# Mutating a minibinder against a DUF4276 family protein

The target is a DUF4276 family protein from Desulfobacteraceae.

Target sequence: MNLYFFVEGRRTERKVYRAWIQHVFPELKESDRIEDVKKNNFFIISGGGYPAYKDRIPSSITDIQTHGNIDYFFVCVDAEEDDPDEKFNEIENIITEQAQIPQHAVIVANCCIETWFLGNTAMMKKTPENVKLREFRQFYDVSVQDPENMGCPSDYVFKAHFHEDYLKEMFREKRLSYSKEHPGAVLDKSYFSALANRYKQTGHIRSFGKLCDIFHSLLLVYHAVEESA

Starting binder sequence: MTPREKVEEANRRYEELAAQVKSPADIARVLADPENLKAFKDYIMLSADFDKAWEALKYLKKNLSREELEEIKARLLE

Here is the predicted structure of the unmutated complex.
């Protein structure tokens, strides 16, 4: 089984998807180049952020058509300030305009990948000592309410900036650090399992849930195909 | 039904299904029942622990013939 991931960002998303794919599919190996994808490989490419990635999606589809070894194509982007359904339709239309479309999924993180990371209830202390974390929790308690329904306080222009700051304060309270360059604990298998549990138990972080559900379906496909050994 | 209740029901039905498997030879017979196959699929799809899902699928693959596995695969992917 060979997977192709087109991810929006250059720093965080590449590291996160690499770690998570390896947690879910321990027998898949990352290939550095699309032409090296043969059997039980995955390939990750960065689209270079919005809006540049829209011009690059057709190129990825052309690469897949040329090499012919890809079983599933993922396009993973952030909604940010856009309506997630409208963002989904925009990306889906770009893909479906191509000839001989591969099997694919469009994953729209609502509002961003850091919103998913806020879903880990184990990262929220019962009694936070950090004043800023207490203020964020009073504004919106991500351990109880769906992080995907969180906006931002009036002193924030962008939801994604607030969600990232919230995550950083949750990490700081645990004496950990998070940055886009060094994501840290979000790469751990236990962190991924905690997000999957949040989704399965509550239906929260539903945009992460779509990725999770497709990974489960691909496990069925993988074990059904990986027979000859 | 709430998400939690769906997970609990899937786990309960999987326990009942697993209790019917006294030896590896029982697997194909037990999963031939459409309700048991659905219970198995629901367990896999609703598991937050991908290692448990992986091991359950690996157990089928180890203990079924190629022909049995392909039949079950076709039914699981419907």
């Amino acid at each position: 089984m060979n997977l192709y991931f087109f991810v929006e960002g250059r720093r965080t998303e590449r590291k996160v998807y690499r770690a998570w794919i390896q947690h879910v599919f321990p027998e898949l190996k990352e290939s550095d180049r699309i032409e090296d994808v043969k059997k039980n490989n995955f390939f990750i490419i960065s689209g270079g952020g919005y809006p540049a990635y829209k011009d690059r999606i057709p190129s990825s589809i052309t690469d897949i058509q040329t090499h012919g070894n890809i079983d599933y194509f993922f396009v993973c982007v952030d909604a940010e300030e856009d309506d997630p359904d409208e963002k989904f339709n925009e990306i889906e239309n770009i893909i479906t305009e191509q000839a001989q479309i591969p099997q694919h999924a469009v994953i729209v993180a609502n509002c961003c990948i850091e919103t998913w990371f806020l879903g880990n209830t184990a990262m929220m202390k019962k009694t936070p000592e950090n004043v800023k974390l207490r203020e964020f929790r009073q504004f919106y308690d991500v351990s109880v309410q769906d992080p995907e329904n969180m906006g931002c306080p009036s002193d924030y222009v962008f939801k994604a900036h607030f969600h990232e700051d919230y995550l950083k304060e949750m990490f700081r309270e645990k004496r950990l650090s998070y940055s886009k360059e060094h994501p840290g604990a979000v790469l751990d298998k236990s962190y991924f399992s905690a997000l999957a549990n949040r989704y399965k138990q509550t239906g929260h972080i539903r945009s992460f849930g779509k990725l999770c559900d497709i990974f489960h379906s691909l496990l069925l496909v993988y074990h059904a195909v990986e027979e000859s050994a | 039904m709430t998400p939690r209740e769906k997970v609990e029901e899937a786990n309960r039905r999987y326990e009942e299904l697993a209790a019917q498997v006294k030896s590896p030879a029982d697997i194909a017979r037990v999963l031939a029942d459409p309700e048991n196959l659905k219970a198995f699929k629901d367990y896999i799809m609703l598991s937050a622990d991908f290692d448990k899902a992986w091991e359950a699928l690996k157990y089928l693959k180890k203990n079924l013939s190629r022909e049995e596995l392909e039949e079950i695969k076709a039914r699981l992917l419907e």

All structures and binding outcomes here are computed predictions, and none has been measured.

## A48->H

Q: If A48->H goes into the starting binder, is the predicted complex more or less stable?

A: Less stable. The binder's A48 sits in a loop against target A196 and N197, and the mutant cannot be placed reliably. Histidine may be too bulky here. The starting binder remains the working design.

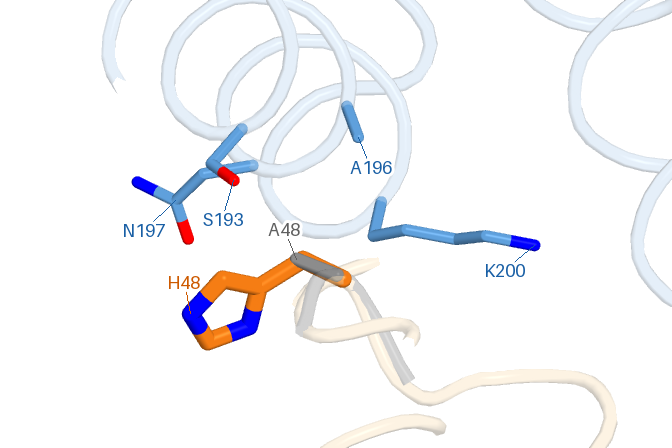
A48->H beside target S193, A196, N197 and K200, with the old side chain gray, the new one orange and target residues blue. Only one of the repeated predictions is pictured each time, with dashes for its possible hydrogen bonds; the text goes by what most predictions agree on, which may be fewer bonds.

## F50->H

Q: Against the working design, is F50->H predicted to be better, worse or a tie?

A: Much worse, so it is dropped. F50, on binder helix 4, nestles among target V24, F192, C212, F215, H216 and L219. With histidine, no dependable binding mode emerges. A smaller, polar ring probably suits this largely hydrophobic pocket poorly.

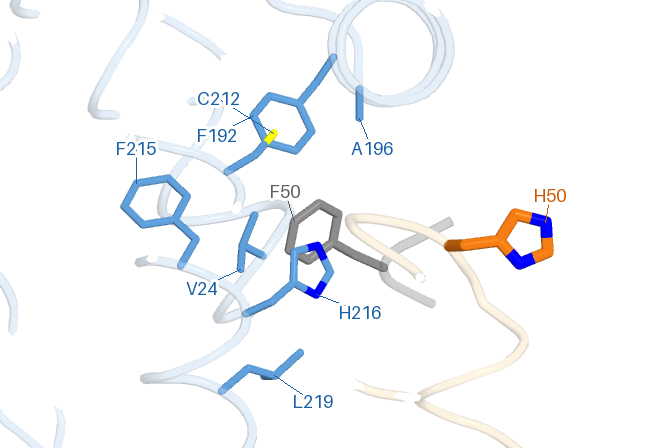
F50->H among target V24, F192, C212, F215, H216 and L219.

## L46->F

Q: Is L46->F expected to disrupt binding?

A: No, predicted binding improves, and the mutant becomes the working design. Both side chains at this helix 3 position only graze target K200. Elsewhere, the backbone of binder S47 gains a hydrogen bond to K200 and binder K61 reaches target E227, while binder M45 loses its backbone bonds to target K200 and H216. The benefit may be indirect, through a shift in how the binder sits.

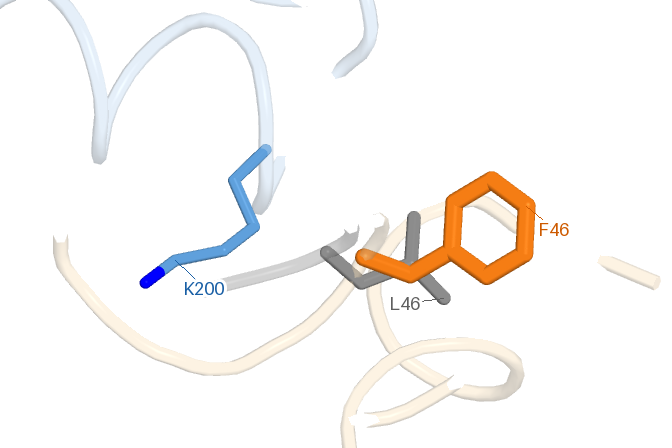
L46->F near target K200.

## M45->I

Q: Does M45->I make the modelled complex more or less stable?

A: Far less stable, and it is discarded. M45, on binder helix 3, rests against target H216, whereas the mutant's placement is uncertain. Isoleucine is also hydrophobic, but it branches near the backbone and may be unable to follow methionine's flexible shape.

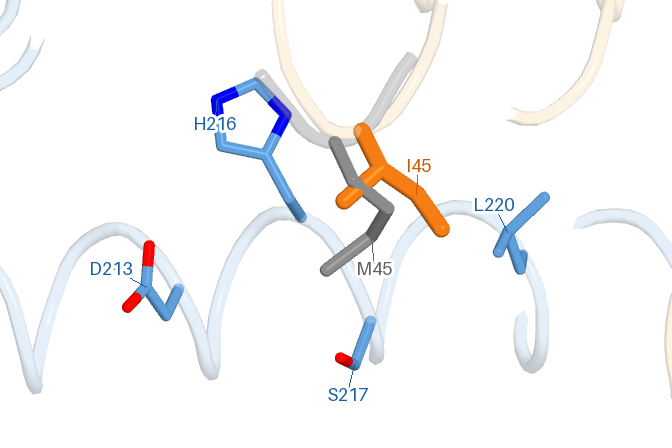
M45->I with target D213, H216, S217 and L220.

## I44->K/A53->K

Q: Which label fits the prediction for I44->K/A53->K: better, worse or tie?

A: Worse, by a wide margin, so neither is kept. Binder I44 leans on target L220 and hydrogen-bonds through its backbone to target H216. Binder A53, on helix 4, brushes target H216 and L219. The mutant finds no convincing fit. Charges beside these leucines are probably costly, but either lysine could be responsible.

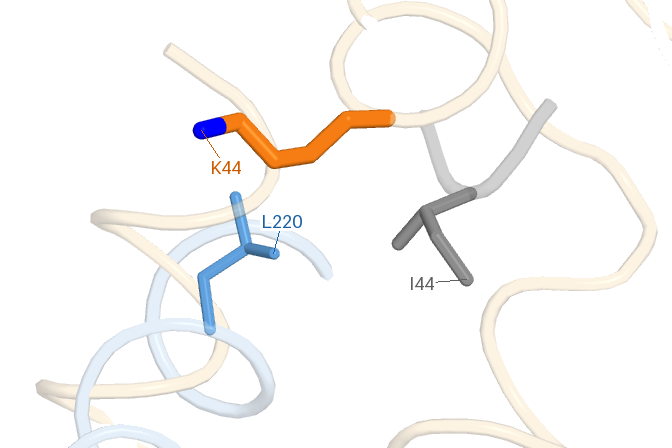
I44->K near target L220, with the mutant laid onto the earlier design's pose.

## L77->F

Q: Would L77->F disrupt predicted binding?

A: No, it looks undisturbed, and leucine stays. L77, on binder helix 5, touches target V221, and phenylalanine reaches target L220 too. Meanwhile binder W54 loses target Y222. The site seems to accept a larger hydrophobic group without rewarding it.

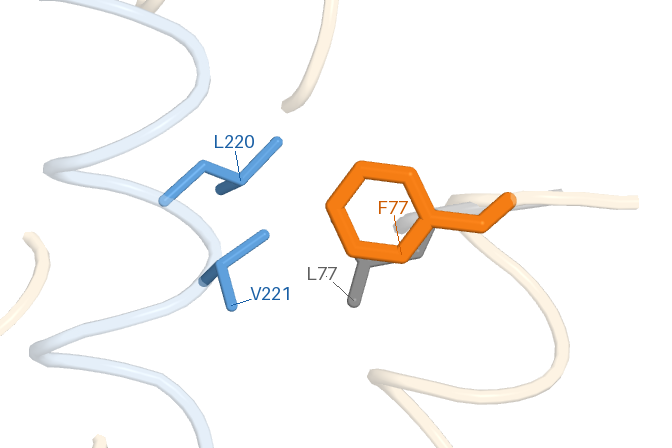
L77->F beside target L220 and V221.

## F50->Y

Q: With F50->Y, is the computed complex more or less stable?

A: Less stable, so phenylalanine stays. Tyrosine retains most of the pocket contacts and hydrogen-bonds to target H216 and the backbone of target C212. Binder R4, however, loses its backbone bond to target Q201. The new bonds may not repay the cost of fitting a hydroxyl into a hydrophobic pocket.

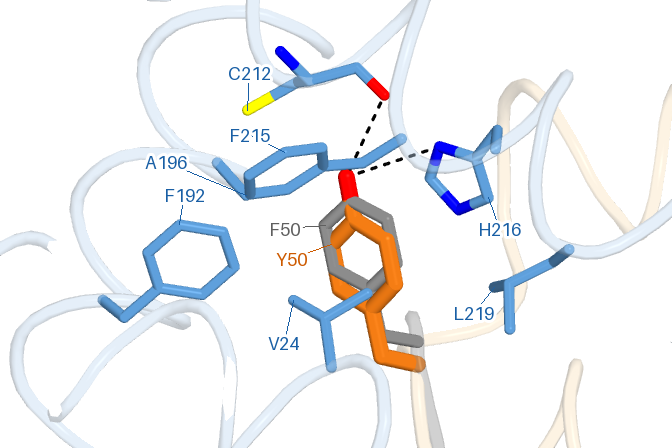
F50->Y among target V24, F192, C212, F215, H216 and L219.

## R66->H

Q: Is R66->H predicted to be better, worse or a tie?

A: A tie, leaving the working design unchanged. R66, on binder helix 5, forms a salt bridge with target E226, while histidine makes no lasting contact. The bridge apparently adds little, as is common when water competes for the charges.

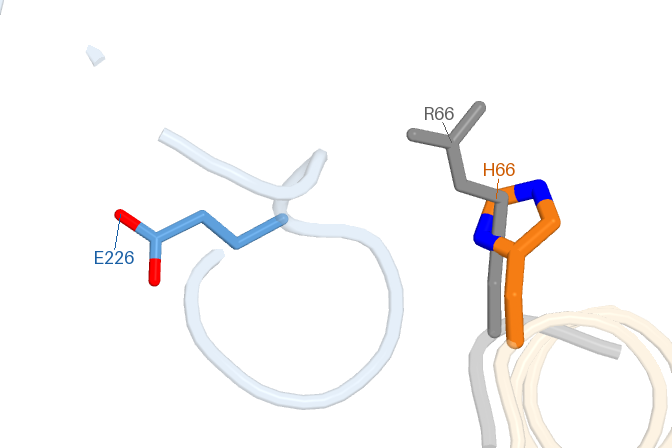
R66->H near target E226.

## L76->H/L77->V

Q: Is L76->H/L77->V expected to disrupt binding?

A: Yes, predicted binding suffers severely, and both are dropped. On binder helix 5, L76 skims target L220 and L77 meets target V221. Neither replacement keeps steady contact, and binder K73 also loses target A224. Weakened hydrophobic packing is a plausible cause, though the two mutations cannot be judged separately.

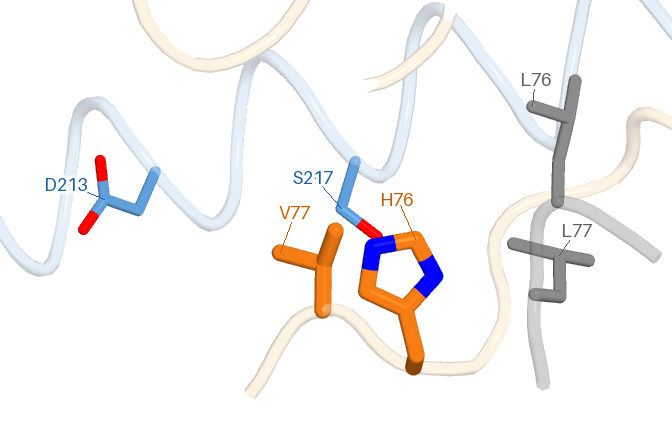
L76->H/L77->V with target D213 and S217, the old binder laid onto the new pose.

## P3->Y

Q: Does P3->Y leave the predicted complex more or less stable?

A: Less stable, so proline is retained. At the start of binder helix 1, P3 touches target T202, while tyrosine lies against target Y199 and K200 instead. These contacts do not explain the decline, although proline often favors the first turn of a helix.

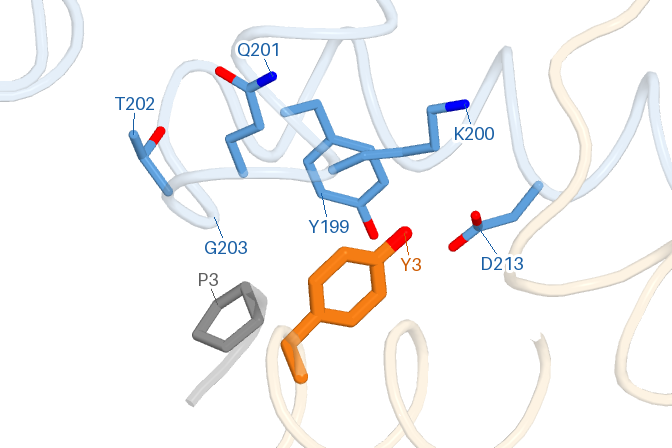
P3->Y beside target Y199, K200, Q201, T202 and G203.

## K73->Y

Q: How does the prediction class K73->Y: better, worse or tie?

A: Much better, and this becomes the working design. K73, on binder helix 5, contacts target A224. Tyrosine keeps that contact and adds target H223, although binder K61 loses target E227. A flat ring probably covers this stretch of target helix better than a flexible, charged chain.

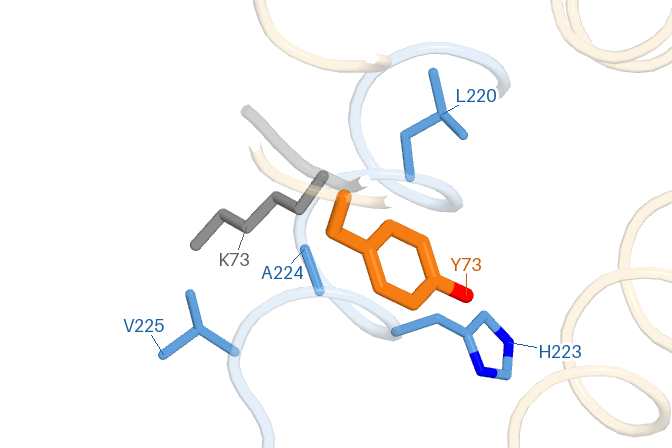
K73->Y with target L220, H223, A224 and V225.

## W54->S/E70->R

Q: Would W54->S/E70->R disrupt predicted binding?

A: No, it enhances it, and both are carried forward. W54, on binder helix 4, spreads over target F25, P26, E27, L219, Y222 and H223, whereas serine only grazes L219 and H223. Binder E70 has no steady partner, but arginine lightly touches target E227 and S228. Binder L69 and Y73 also reach target E227.

Removing bulk may let helix 5 settle closer, and reversing the charge may suit the nearby target glutamates. Neither mutation is tested alone, so the credit belongs to the pair.

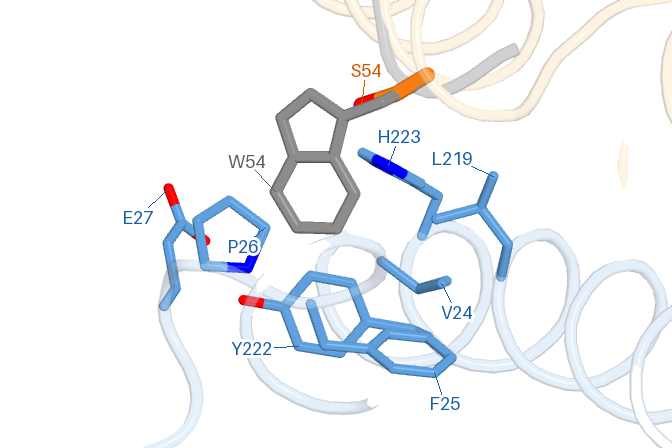
W54->S with target V24, F25, P26, E27, L219, Y222 and H223.

## Q20->R

Q: If Q20->R goes in, is the modelled complex more or less stable?

A: About equally stable, so glutamine stays. Neither side chain at this helix 1 position makes sustained contact with the target, which probably explains the indifference.

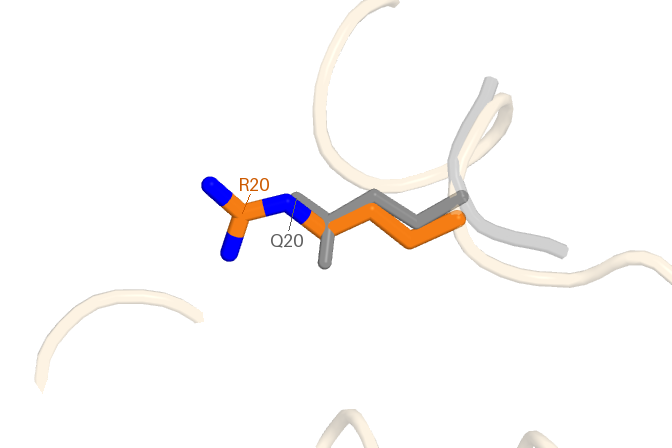
Q20->R, with no target residue close enough to be drawn.

## F50->L

Q: Is F50->L computed to be better, worse or a tie?

A: Worse, and it is set aside. Leucine still meets target V24, F192, F215 and H216, and trades target C212 for L219. Hydrophobicity alone seems insufficient, since the pocket probably fits phenylalanine's larger, flat ring more fully.

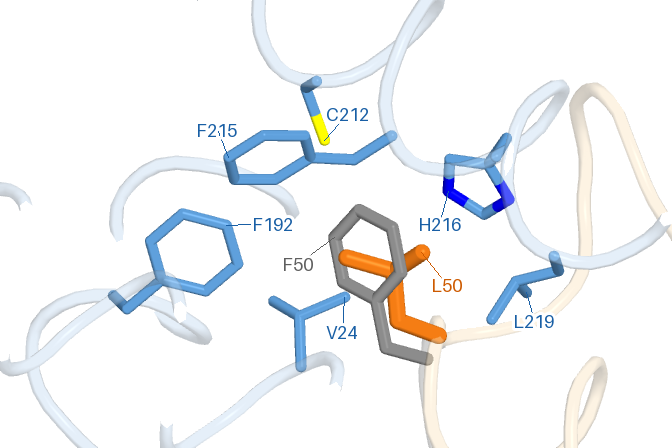
F50->L among target V24, F192, C212, F215, H216 and L219.

## F50->K/K61->V

Q: Is F50->K/K61->V expected to disrupt binding?

A: Yes, the predicted loss is large, and neither is adopted. Binder F50 fills the pocket and binder K61 only brushes target E227, while the mutant has no trustworthy pose. A charge in the pocket is the likelier cause, given the other F50 mutants, but valine's part is unresolved.

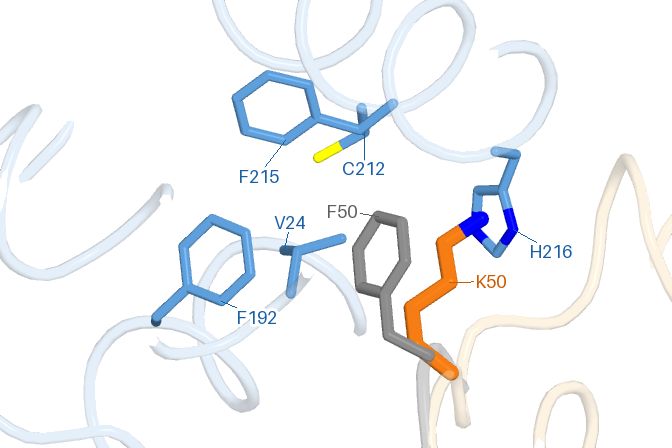
F50->K among target V24, F192, C212, F215 and H216, with the mutant laid onto the earlier design's pose.

## V7->A

Q: Does V7->A make the predicted complex more or less stable?

A: More stable, and it joins the working design. Both side chains touch target K200 from binder helix 1. With alanine, binder P3 moves from target T202 to Y199 and K200, and the backbone hydrogen bond of binder R4 switches from target Q201 to K200. The smaller residue may let the helix seat more comfortably.

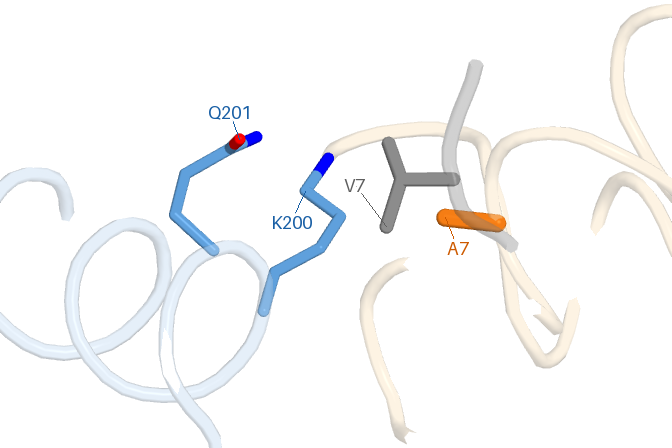
V7->A beside target K200 and Q201.

## Y73->F

Q: Is the prediction for Y73->F better, worse or a tie?

A: A tie, so tyrosine stays. Phenylalanine keeps target H223 and A224 but loses target E227. Binder S54, K58 and K61 gain contacts with target H223, while binder I44, M45 and R66 give up some of theirs. The ring appears to matter more than the hydroxyl.

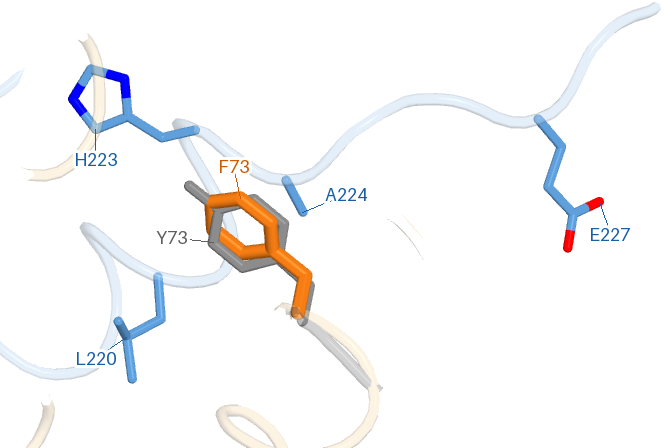
Y73->F with target L220, H223, A224 and E227.

## What the predictions favor

The best design carries V7->A/L46->F/W54->S/E70->R/K73->Y. Its interface is modelled with confidence, and it is predicted to bind far better than the starting binder.

Final binder sequence: MTPREKAEEANRRYEELAAQVKSPADIARVLADPENLKAFKDYIMFSADFDKASEALKYLKKNLSREELREIYARLLE

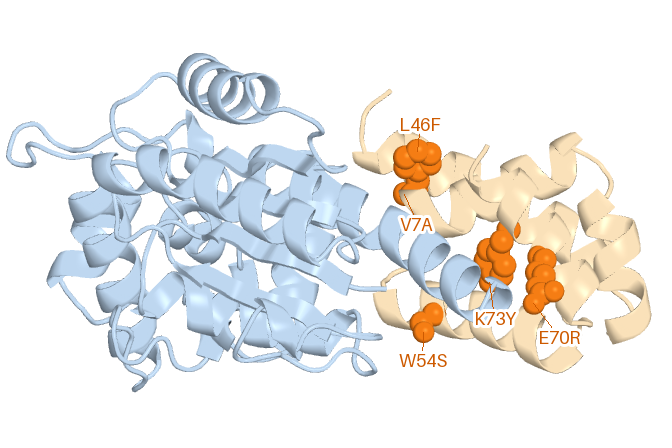
The final complex, with the target pale blue, the binder pale orange and side chains that differ from the start as orange spheres.

Above all, the predictions favor phenylalanine at binder position 50, in the pocket formed by target V24, F192, C212, F215 and H216. They also favor an aromatic ring at binder position 73, against target H223 and A224. Binder M45 suits target H216, and binder I44 and L77 give hydrophobic cover to target L220, with phenylalanine also tolerated at 77.

Near target K200, the preferred binder residues are proline at 3, alanine at 7 and 48, and phenylalanine at 46. Binder S54 and R70 are favored as a pair. The final model also has salt bridges from binder D51 to target K189 and binder K58 to target E27, though their value is untested.

The predictions argue against polar or smaller residues at binder position 50, isoleucine at 45, bulky rings at 3 or 48, and the paired replacements tried at 44 and 53 or at 76 and 77. Extra contacts alone are a poor guide here, and the shape and chemistry of the fit appear to count for more.